# Side-chain swaps in a minibinder for a bacterial ABC transporter domain-containing protein

Target sequence: MTDEQLTIFRRRNVGFVFQNYNLVPILNVYENIVLPIELDGNAVDESFVENIIDTLGLSEKKNNLPNNLSGGQQQRVAIARALATKPSILLADEPTGNLDSKTSQDVLGILKVTSTKFHQTMVMITHNEQIAQLADRVIRIEDGRIVATEGR

Starting binder sequence: MRAERLSDNEYLFYDEDDRPVAYLQAPEDPEAAGFLARELKEFLESGDYVPEGLRELMRRTVEVLEAAQ

Folding the sequences together gives this model.
């Protein structure tokens, strides 16, 4: 992670999700998620962070290092990290660019569902054609997995 | 870059070839949208690092949020 990217994580008004995840490899899942809060010198809202972790299906992975995670799991950690500071806006830059089509579909759905659940404004740049499907679907998450969808 | 409003708070952005290139889920509350627009303007003026490809989208987002008020 570059010094410029680390500076971005310290701006509590904007949360970022990067194509290459930018997880700190020597920190576990939980430590990566709370890092921006701690860099700002703020107290961690433990119940909120646990709710995010549960929603993203990361509860069993909290003590894992990033190299023990799939690309989709690493991106879920990056999404959790971006949400944890309760930013005014979440910015996602090609969040599925390193992922296969199936995993991309899952990550896009999770971005929409978590943005809706946590009332989080989100802007996403991507050339993934599946982005047009986000407005058409009601998506539910159960144990970090997308379950049951309905077209709208 | 052209924006299409999909719902009360969702927008899809298109390039010159009408291909989707961005998606926005905005605040439903107009006061929150106004506050966010001001924060984004300050961020853009600060000179802080912005990942490549996001700066123009942030400007368009400000325009969309201001128009929603």
């Amino acid at each position: 992670m570059t010094d410029e990217q680390l500076t971005i994580f310290r701006r509590r008004n904007v949360g970022f999700v990067f194509q290459n995840y930018n997880l700190v490899p020597i920190l576990n899942v939980y430590e990566n998620i709370v890092l921006p809060i701690e860099l700002d010198g703020n107290a961690v809202d433990e119940s909120f962070v646990e709710n995010i972790i549960d929603t993203l299906g990361l509860s069993e992975k909290k003590n894992n290092l990033p190299n023990n995670l799939s690309g989709g799991q690493q991106q879920r950690v990056a999404i959790a990290r971006a949400l944890a500071t309760k930013p005014s806006i979440l910015l996602a830059d090609e969040p599925t660019g390193n992922l296969d089509s199936k995993t991309s579909q899952d990550v896009l759905g999770i971005l929409k569902v978590t943005s809706t659940k946590f009332h989080q404004t989100m802007v996403m740049i991507t050339h993934n054609e599946q982005i047009a499907q986000l407005a058409d679907r009601v998506i539910r998450i159960e144990d970090g997995r997308i379950v049951a969808t309905e077209g709208r | 870059m052209r924006a299409e409003r999909l719902s009360d708070n969702e927008y899809l952005f298109y390039d010159e070839d009408d291909r989707p290139v961005a998606y926005l889920q905005a605040p439903e509350d107009p006061e929150a949208a106004g506050f966010l627009a001001r924060e984004l303007k300050e961020f853009l003026e600060s000179g802080d690092y912005v990942p490549e490809g996001l700066r123009e989208l942030m400007r368009r987002t400000v325009e969309v949020l201001e128009a929603a008020q």

All structures and binding outcomes here are computed predictions, not measurements.

## Step 1: p.Phe43Tyr + p.Tyr49Ser

Q: In the binder's first helix, Phe43 rests against target Val14 and Phe16; loop residue Tyr49 has no stable contact. Assume both swaps are introduced. Is binding predicted to drop?

A: No, it is predicted to stay about level. Neither new residue holds a steady contact, so those of Phe43 seem dispensable here. The starting design remains the current lead.

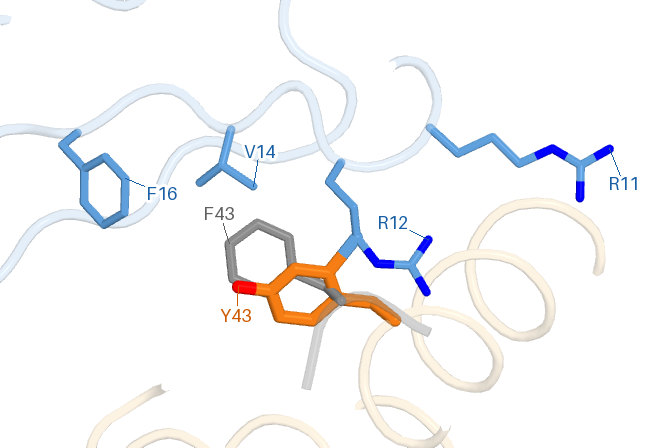
The p.Phe43Tyr swap with target Arg11, Arg12, Val14 and Phe16; close-ups show old side chains gray, new ones orange and target residues blue. In every panel, a dashed line is a polar contact in that particular model; the text follows the consensus of the predictions, so the two can differ.

## Step 2: p.Pro20Arg + p.Leu36Phe + p.Glu39Met

Q: Binder loop residue Pro20 grazes target Thr126, His127 and Ile131. In the first helix, Leu36 meets target Ser88, Ile89 and Thr121, and Glu39 hydrogen-bonds to Ser88. Do these swaps hurt or help predicted binding?

A: They hurt, and are dropped. No reliable pose emerges; added bulk or the missing hydrogen bond could be responsible.

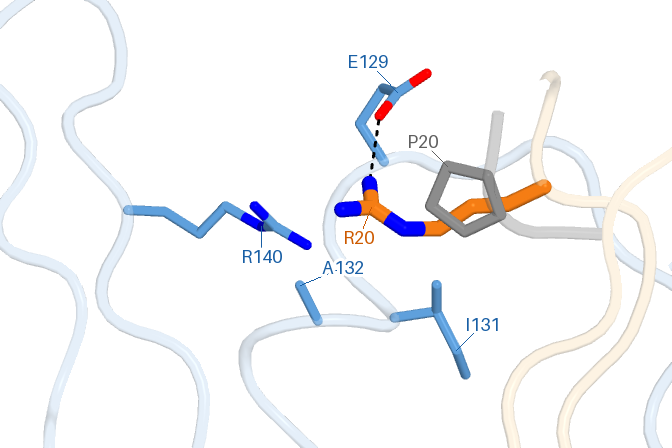
The p.Pro20Arg swap with target Glu129, Ile131, Ala132 and Arg140.

## Step 3: p.Arg19Glu

Q: Binder loop residue Arg19 has no lasting target contact. Quick check on reversing its charge: predicted gain, loss or wash?

A: Gain, making this the current lead. Glu19 only brushes target Asn128, but binder Pro20 now packs there, and binder Tyr49 reaches target Asp3 and Thr7. The benefit may be indirect.

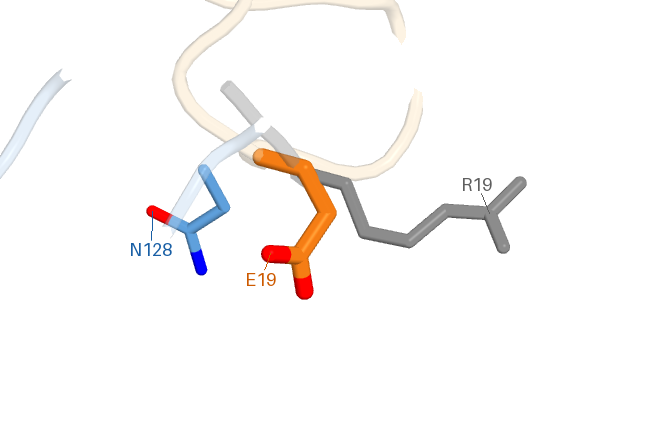
The p.Arg19Glu swap with target Asn128.

## Step 4: p.Ala22Tyr + p.Leu24Tyr

Q: The binder's third strand pairs with a target strand, placing Ala22 against target Ile125 and Leu24 against Val123. Do tyrosines here hurt predicted binding?

A: Yes, badly, so they are discarded. The binder finds no dependable placement, perhaps because the rings crowd the paired strands.

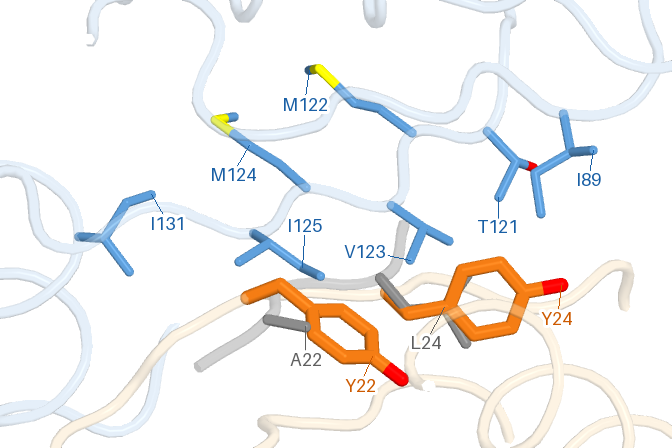
The p.Leu24Tyr + p.Ala22Tyr swaps with target Ile89, Thr121 through Ile125, and Ile131.

## Step 5: p.Leu6Ile + p.Gln25Met

Q: Leu6, in the binder's first strand, skims target Ala135. Third-strand Gln25 hydrogen-bonds to target Ser115 and, backbone to backbone, Met122. Is predicted binding increased, decreased or unchanged?

A: Increased, and both swaps join the current lead. Ile6 settles against Ala135, while Met25 keeps the backbone bond and lies along target Lys112 and Ser115. Nonpolar packing may suit these spots, though neither swap is tested alone.

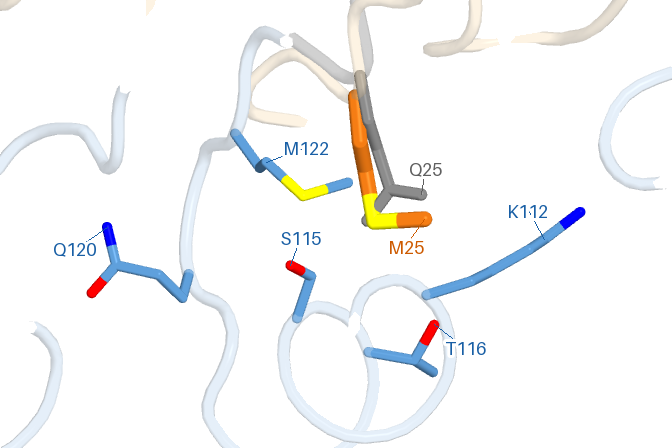
The p.Gln25Met swap with target Lys112, Ser115, Thr116, Gln120 and Met122.

## Step 6: p.Tyr23Arg + p.Leu40Asn + p.Phe43Tyr + p.Leu57Phe

Q: Binder strand residue Tyr23 contacts target Met122, Ile131 and Leu134 and pairs with Met124. On the binder's helices, Leu40 meets target Ile89; Phe43 meets Arg12, Val14 and Phe16; and Leu57 meets Val123 and Ile125. How do these swaps affect predicted recognition?

A: Recognition suffers greatly, and the current lead stands. No credible complex forms. Putting charged or polar groups against hydrophobic surfaces is a plausible cause.

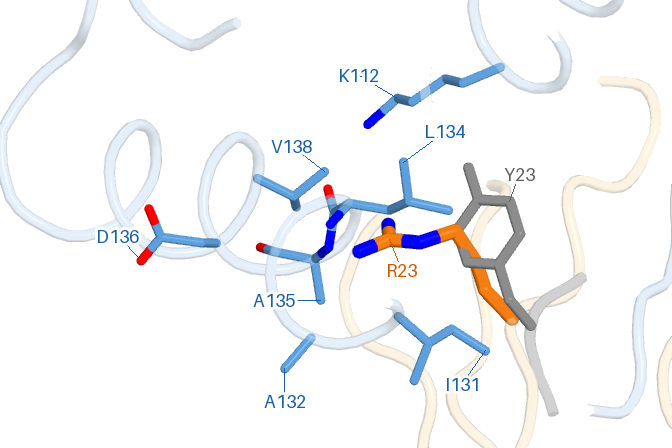
The p.Tyr23Arg swap, overlaid on the earlier design's pose, with target Lys112, Ile131, Ala132, Leu134, Ala135, Asp136 and Val138.

## Step 7: p.Glu39Asp

Q: Binder helix residue Glu39 hydrogen-bonds to target Ser88. Assume it is shortened to aspartate. Is binding predicted to drop?

A: Yes, so Glu39 stays. Asp39 hardly reaches Ser88, and binder Phe43 and Tyr49 also lose contacts. The shorter acid may fall short in this setting.

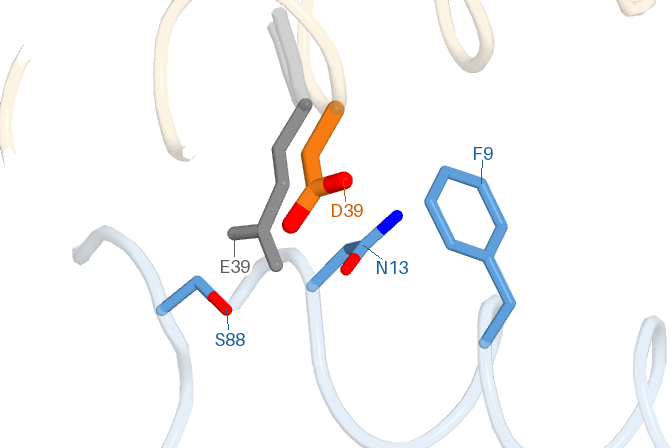
The p.Glu39Asp swap with target Phe9, Asn13 and Ser88.

## Step 8: p.Ala32Glu + p.Leu36Val + p.Asp48Glu

Q: In the binder's first helix, Ala32 makes no steady contact and Leu36 touches target Ser88, Ile89 and Thr121. Loop residue Asp48 forms a salt bridge with target Arg12. Do these swaps hurt or help predicted binding?

A: They help, and all enter the current lead. Val36 keeps Ser88 and Ile89, Glu32 grazes Thr121, and Glu48 trades the bridge for a faint touch on target Arg10. These contacts do not explain the gain.

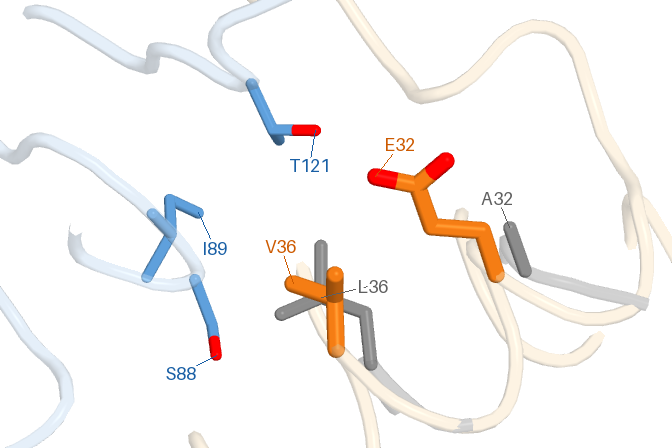
The p.Leu36Val + p.Ala32Glu swaps with target Ser88, Ile89 and Thr121.

## Step 9: p.Glu10Lys + p.Leu24Asn + p.Ala26Gly

Q: Glu10, in the binder's second strand, forms a salt bridge with target Lys112. Binder Leu24 covers target Val123, and loop residue Ala26 brushes target Thr121. Predicted gain, loss or wash?

A: A large loss, and nothing is kept. The pose becomes uncertain. Lys10 may repel Lys112, and Asn24 offers Val123 a poor hydrophobic partner.

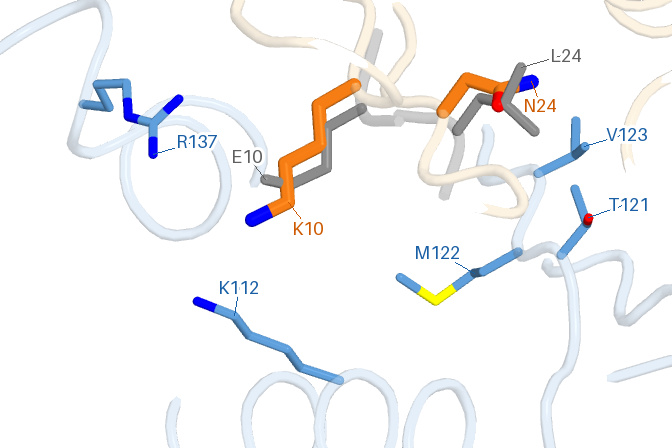
The p.Leu24Asn + p.Glu10Lys swaps with target Lys112, Thr121, Met122, Val123 and Arg137.

## Step 10: p.Glu10Tyr + p.Ala22Glu + p.Leu54Val

Q: Binder Glu10 pairs with target Lys112, Ala22 faces target Ile125, and second-helix Leu54 touches target Phe16. Do these swaps hurt predicted binding?

A: Yes, severely, and the current lead holds. No trustworthy pose remains. Likely suspects are the missing salt bridge and a charge pressed against Ile125.

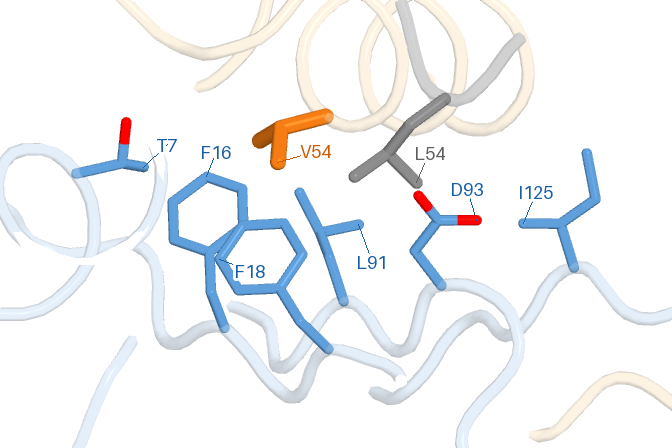
The p.Leu54Val swap, overlaid on the earlier design's pose, with target Thr7, Phe16, Phe18, Leu91, Asp93 and Ile125.

## Step 11: p.Glu39Asp

Q: Binder Glu39 now hydrogen-bonds to target Asn13 and leans on Ser88. With aspartate here, is predicted binding increased, decreased or unchanged?

A: Essentially unchanged, so Glu39 stays. Asp39 touches both residues and hydrogen-bonds to Ser88. The swaps from step 8 may have brought that serine within reach.

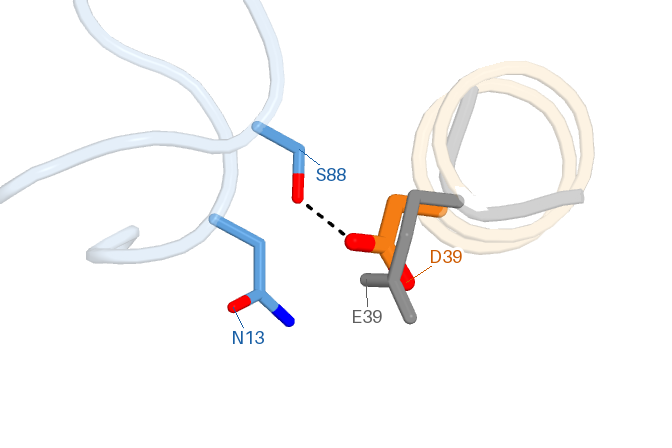
The p.Glu39Asp swap with target Asn13 and Ser88.

## Step 12: p.Ile6Leu + p.Met25Gln + p.Val36Leu

Q: Binder Ile6 contacts target Ala135, Met25 lies along target Lys112 and Ser115, and Val36 meets target Ser88 and Ile89. How does restoring the original residues affect predicted recognition?

A: It suffers greatly, so the reversal is rejected. Leu6 retains Ala135, Leu36 adds target Thr121, and Gln25 exchanges its packing for a hydrogen bond to target Thr116. Losing methionine's packing may matter, but the contacts hardly explain so large a fall.

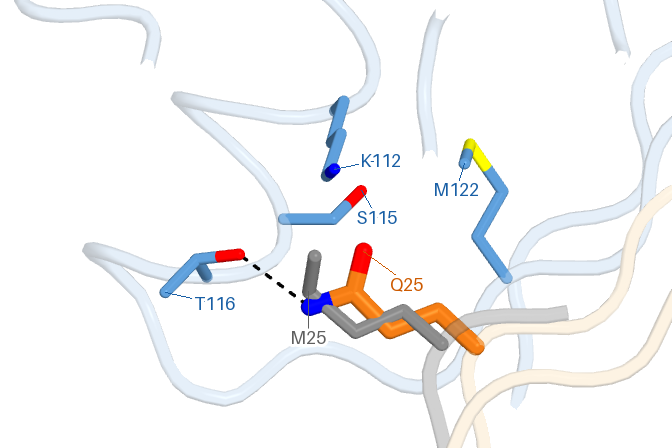
The p.Met25Gln swap with target Lys112, Ser115, Thr116 and Met122.

## Step 13: p.Glu39Arg + p.Leu54Met

Q: Binder Glu39 engages target Asn13 and Ser88, and Leu54 touches target Phe16. Assume both are replaced. Is binding predicted to drop?

A: Yes, and neither swap is kept. Arg39 touches Ser88 but lacks the Asn13 bond, while Met54 moves to target Leu91, Asp93 and Ile125. A positive charge may be unwelcome at position 39.

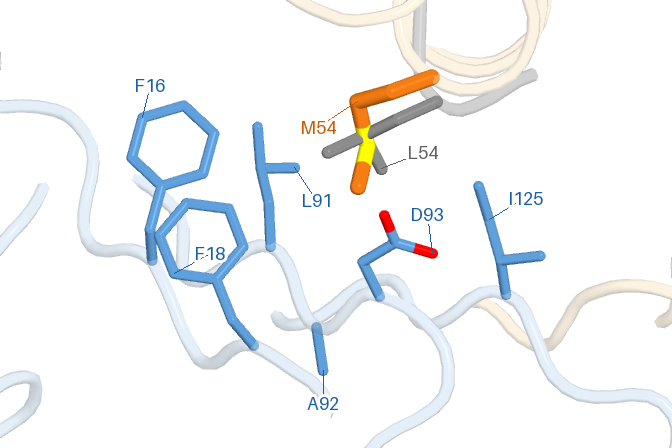
The p.Leu54Met swap with target Phe16, Phe18, Leu91, Ala92, Asp93 and Ile125.

## Step 14: p.Glu10Leu + p.Leu57Tyr + p.Thr61Pro

Q: Binder Glu10 bridges to target Lys112. In the second helix, Leu57 covers target Val123 and Ile125, and Thr61 skims Ile89 and Val123. Do these swaps hurt or help predicted binding?

A: They hurt greatly, and are discarded. The binder shifts: Leu10 only grazes target Ala135, Tyr57 keeps just Ile125, and Pro61 meets Val123. The salt bridge is gone, and proline may distort the helix.

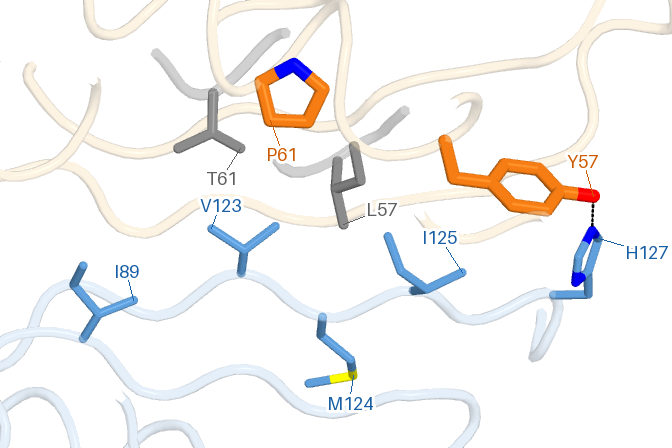
The p.Leu57Tyr + p.Thr61Pro swaps with target Ile89, Val123, Met124, Ile125 and His127.

## Step 15: p.Ala22Val + p.Glu39Gln + p.Leu40Lys + p.Glu48Tyr

Q: Binder Ala22 faces target Ile125, Glu39 engages target Asn13 and Ser88, Leu40 rests on target Ile89, and Glu48 brushes target Arg10. Predicted gain, loss or wash?

A: A heavy loss, leaving the current lead in place. No convincing pose appears. Lysine against Ile89 or crowding at position 22 could each contribute.

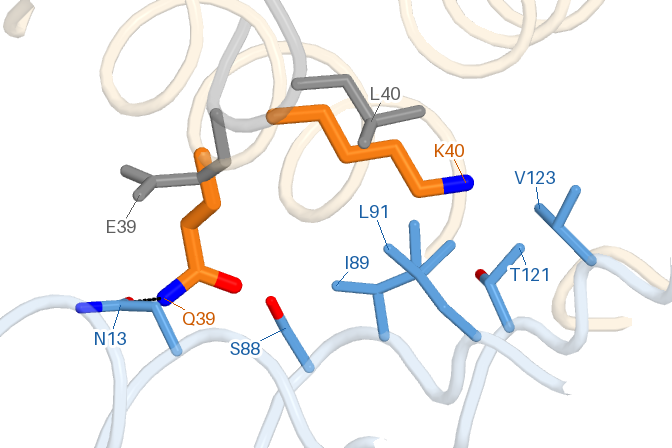
The p.Glu39Gln + p.Leu40Lys swaps with target Asn13, Ser88, Ile89, Leu91, Thr121 and Val123.

## Step 16: p.Leu12Ile + p.Leu24Met + p.Glu39Asp + p.Leu54Thr

Q: Binder strand residues Leu12 and Leu24 contact target Ala135 and Val123, respectively. Binder Glu39 engages target Asn13 and Ser88, and Leu54 touches target Phe16. Do these swaps hurt predicted binding?

A: No, they help, and all join the current lead. Ile12 reaches target Ile131, Met24 keeps Val123, and Asp39 hydrogen-bonds to Ser88. Thr54 hydrogen-bonds to target Asp93 and touches Ile125, which may suit this partly polar spot. Since p.Glu39Asp alone was neutral in step 11, the gain probably involves the other swaps.

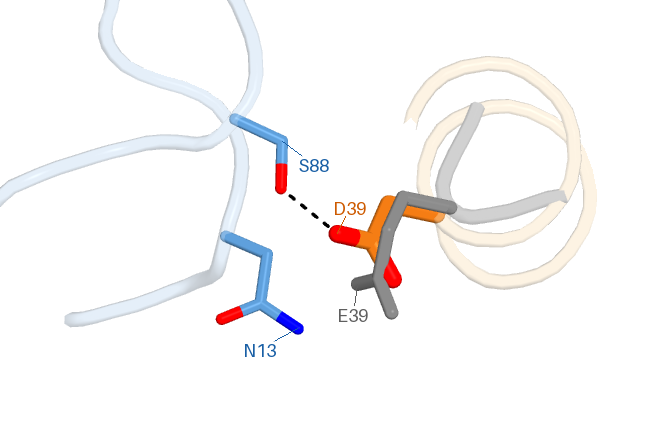
The p.Glu39Asp swap with target Asn13 and Ser88.

## The final design

The best design carries the swaps from steps 3, 5, 8 and 16. It has a confidently modelled interface and is predicted to bind far better than the starting design.

Final binder sequence: MRAERISDNEYIFYDEDDEPVAYMMAPEDPEEAGFVARDLKEFLESGEYVPEGTRELMRRTVEVLEAAQ

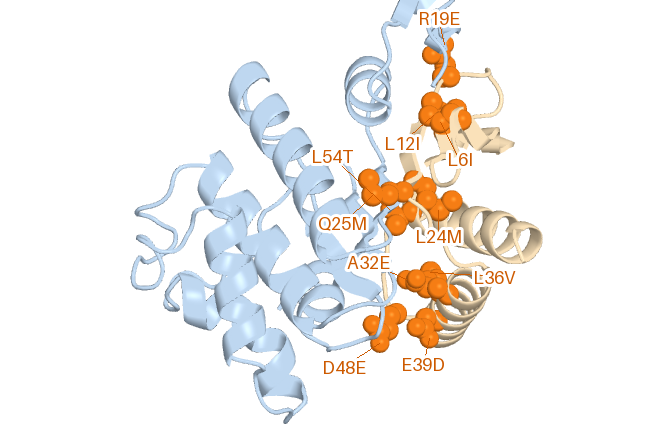
The whole final complex, target pale blue and binder pale orange, with side chains that differ from the start as orange spheres.

## What this target wants from a binder

The predictions favor a binder strand whose residues 21, 23 and 25 pair through the backbone with target Thr126, Met124 and Met122. Along it, they favor small Ala22 against target Ile125, aromatic Tyr23 over target Ile131 and Leu134, leucine or methionine at 24, and Met25 beside target Lys112. Nearby, binder Glu10 pairs with that lysine, and isoleucines at 6 and 12 cover target Ala135 and Ile131.

On the binder's helices, the favored designs place Val36 and Leu40 against target Ile89, Leu57 against target Val123 and Ile125, an acid at 39 near target Ser88, and Thr54 beside target Asp93.

Most swaps came in groups, so individual blame is uncertain. Still, the predictions argue against losing the acid at binder position 10, enlarging residue 22, putting polar or charged side chains at 24 or 40, and introducing arginine at 23, rings at 57 or proline within the second helix.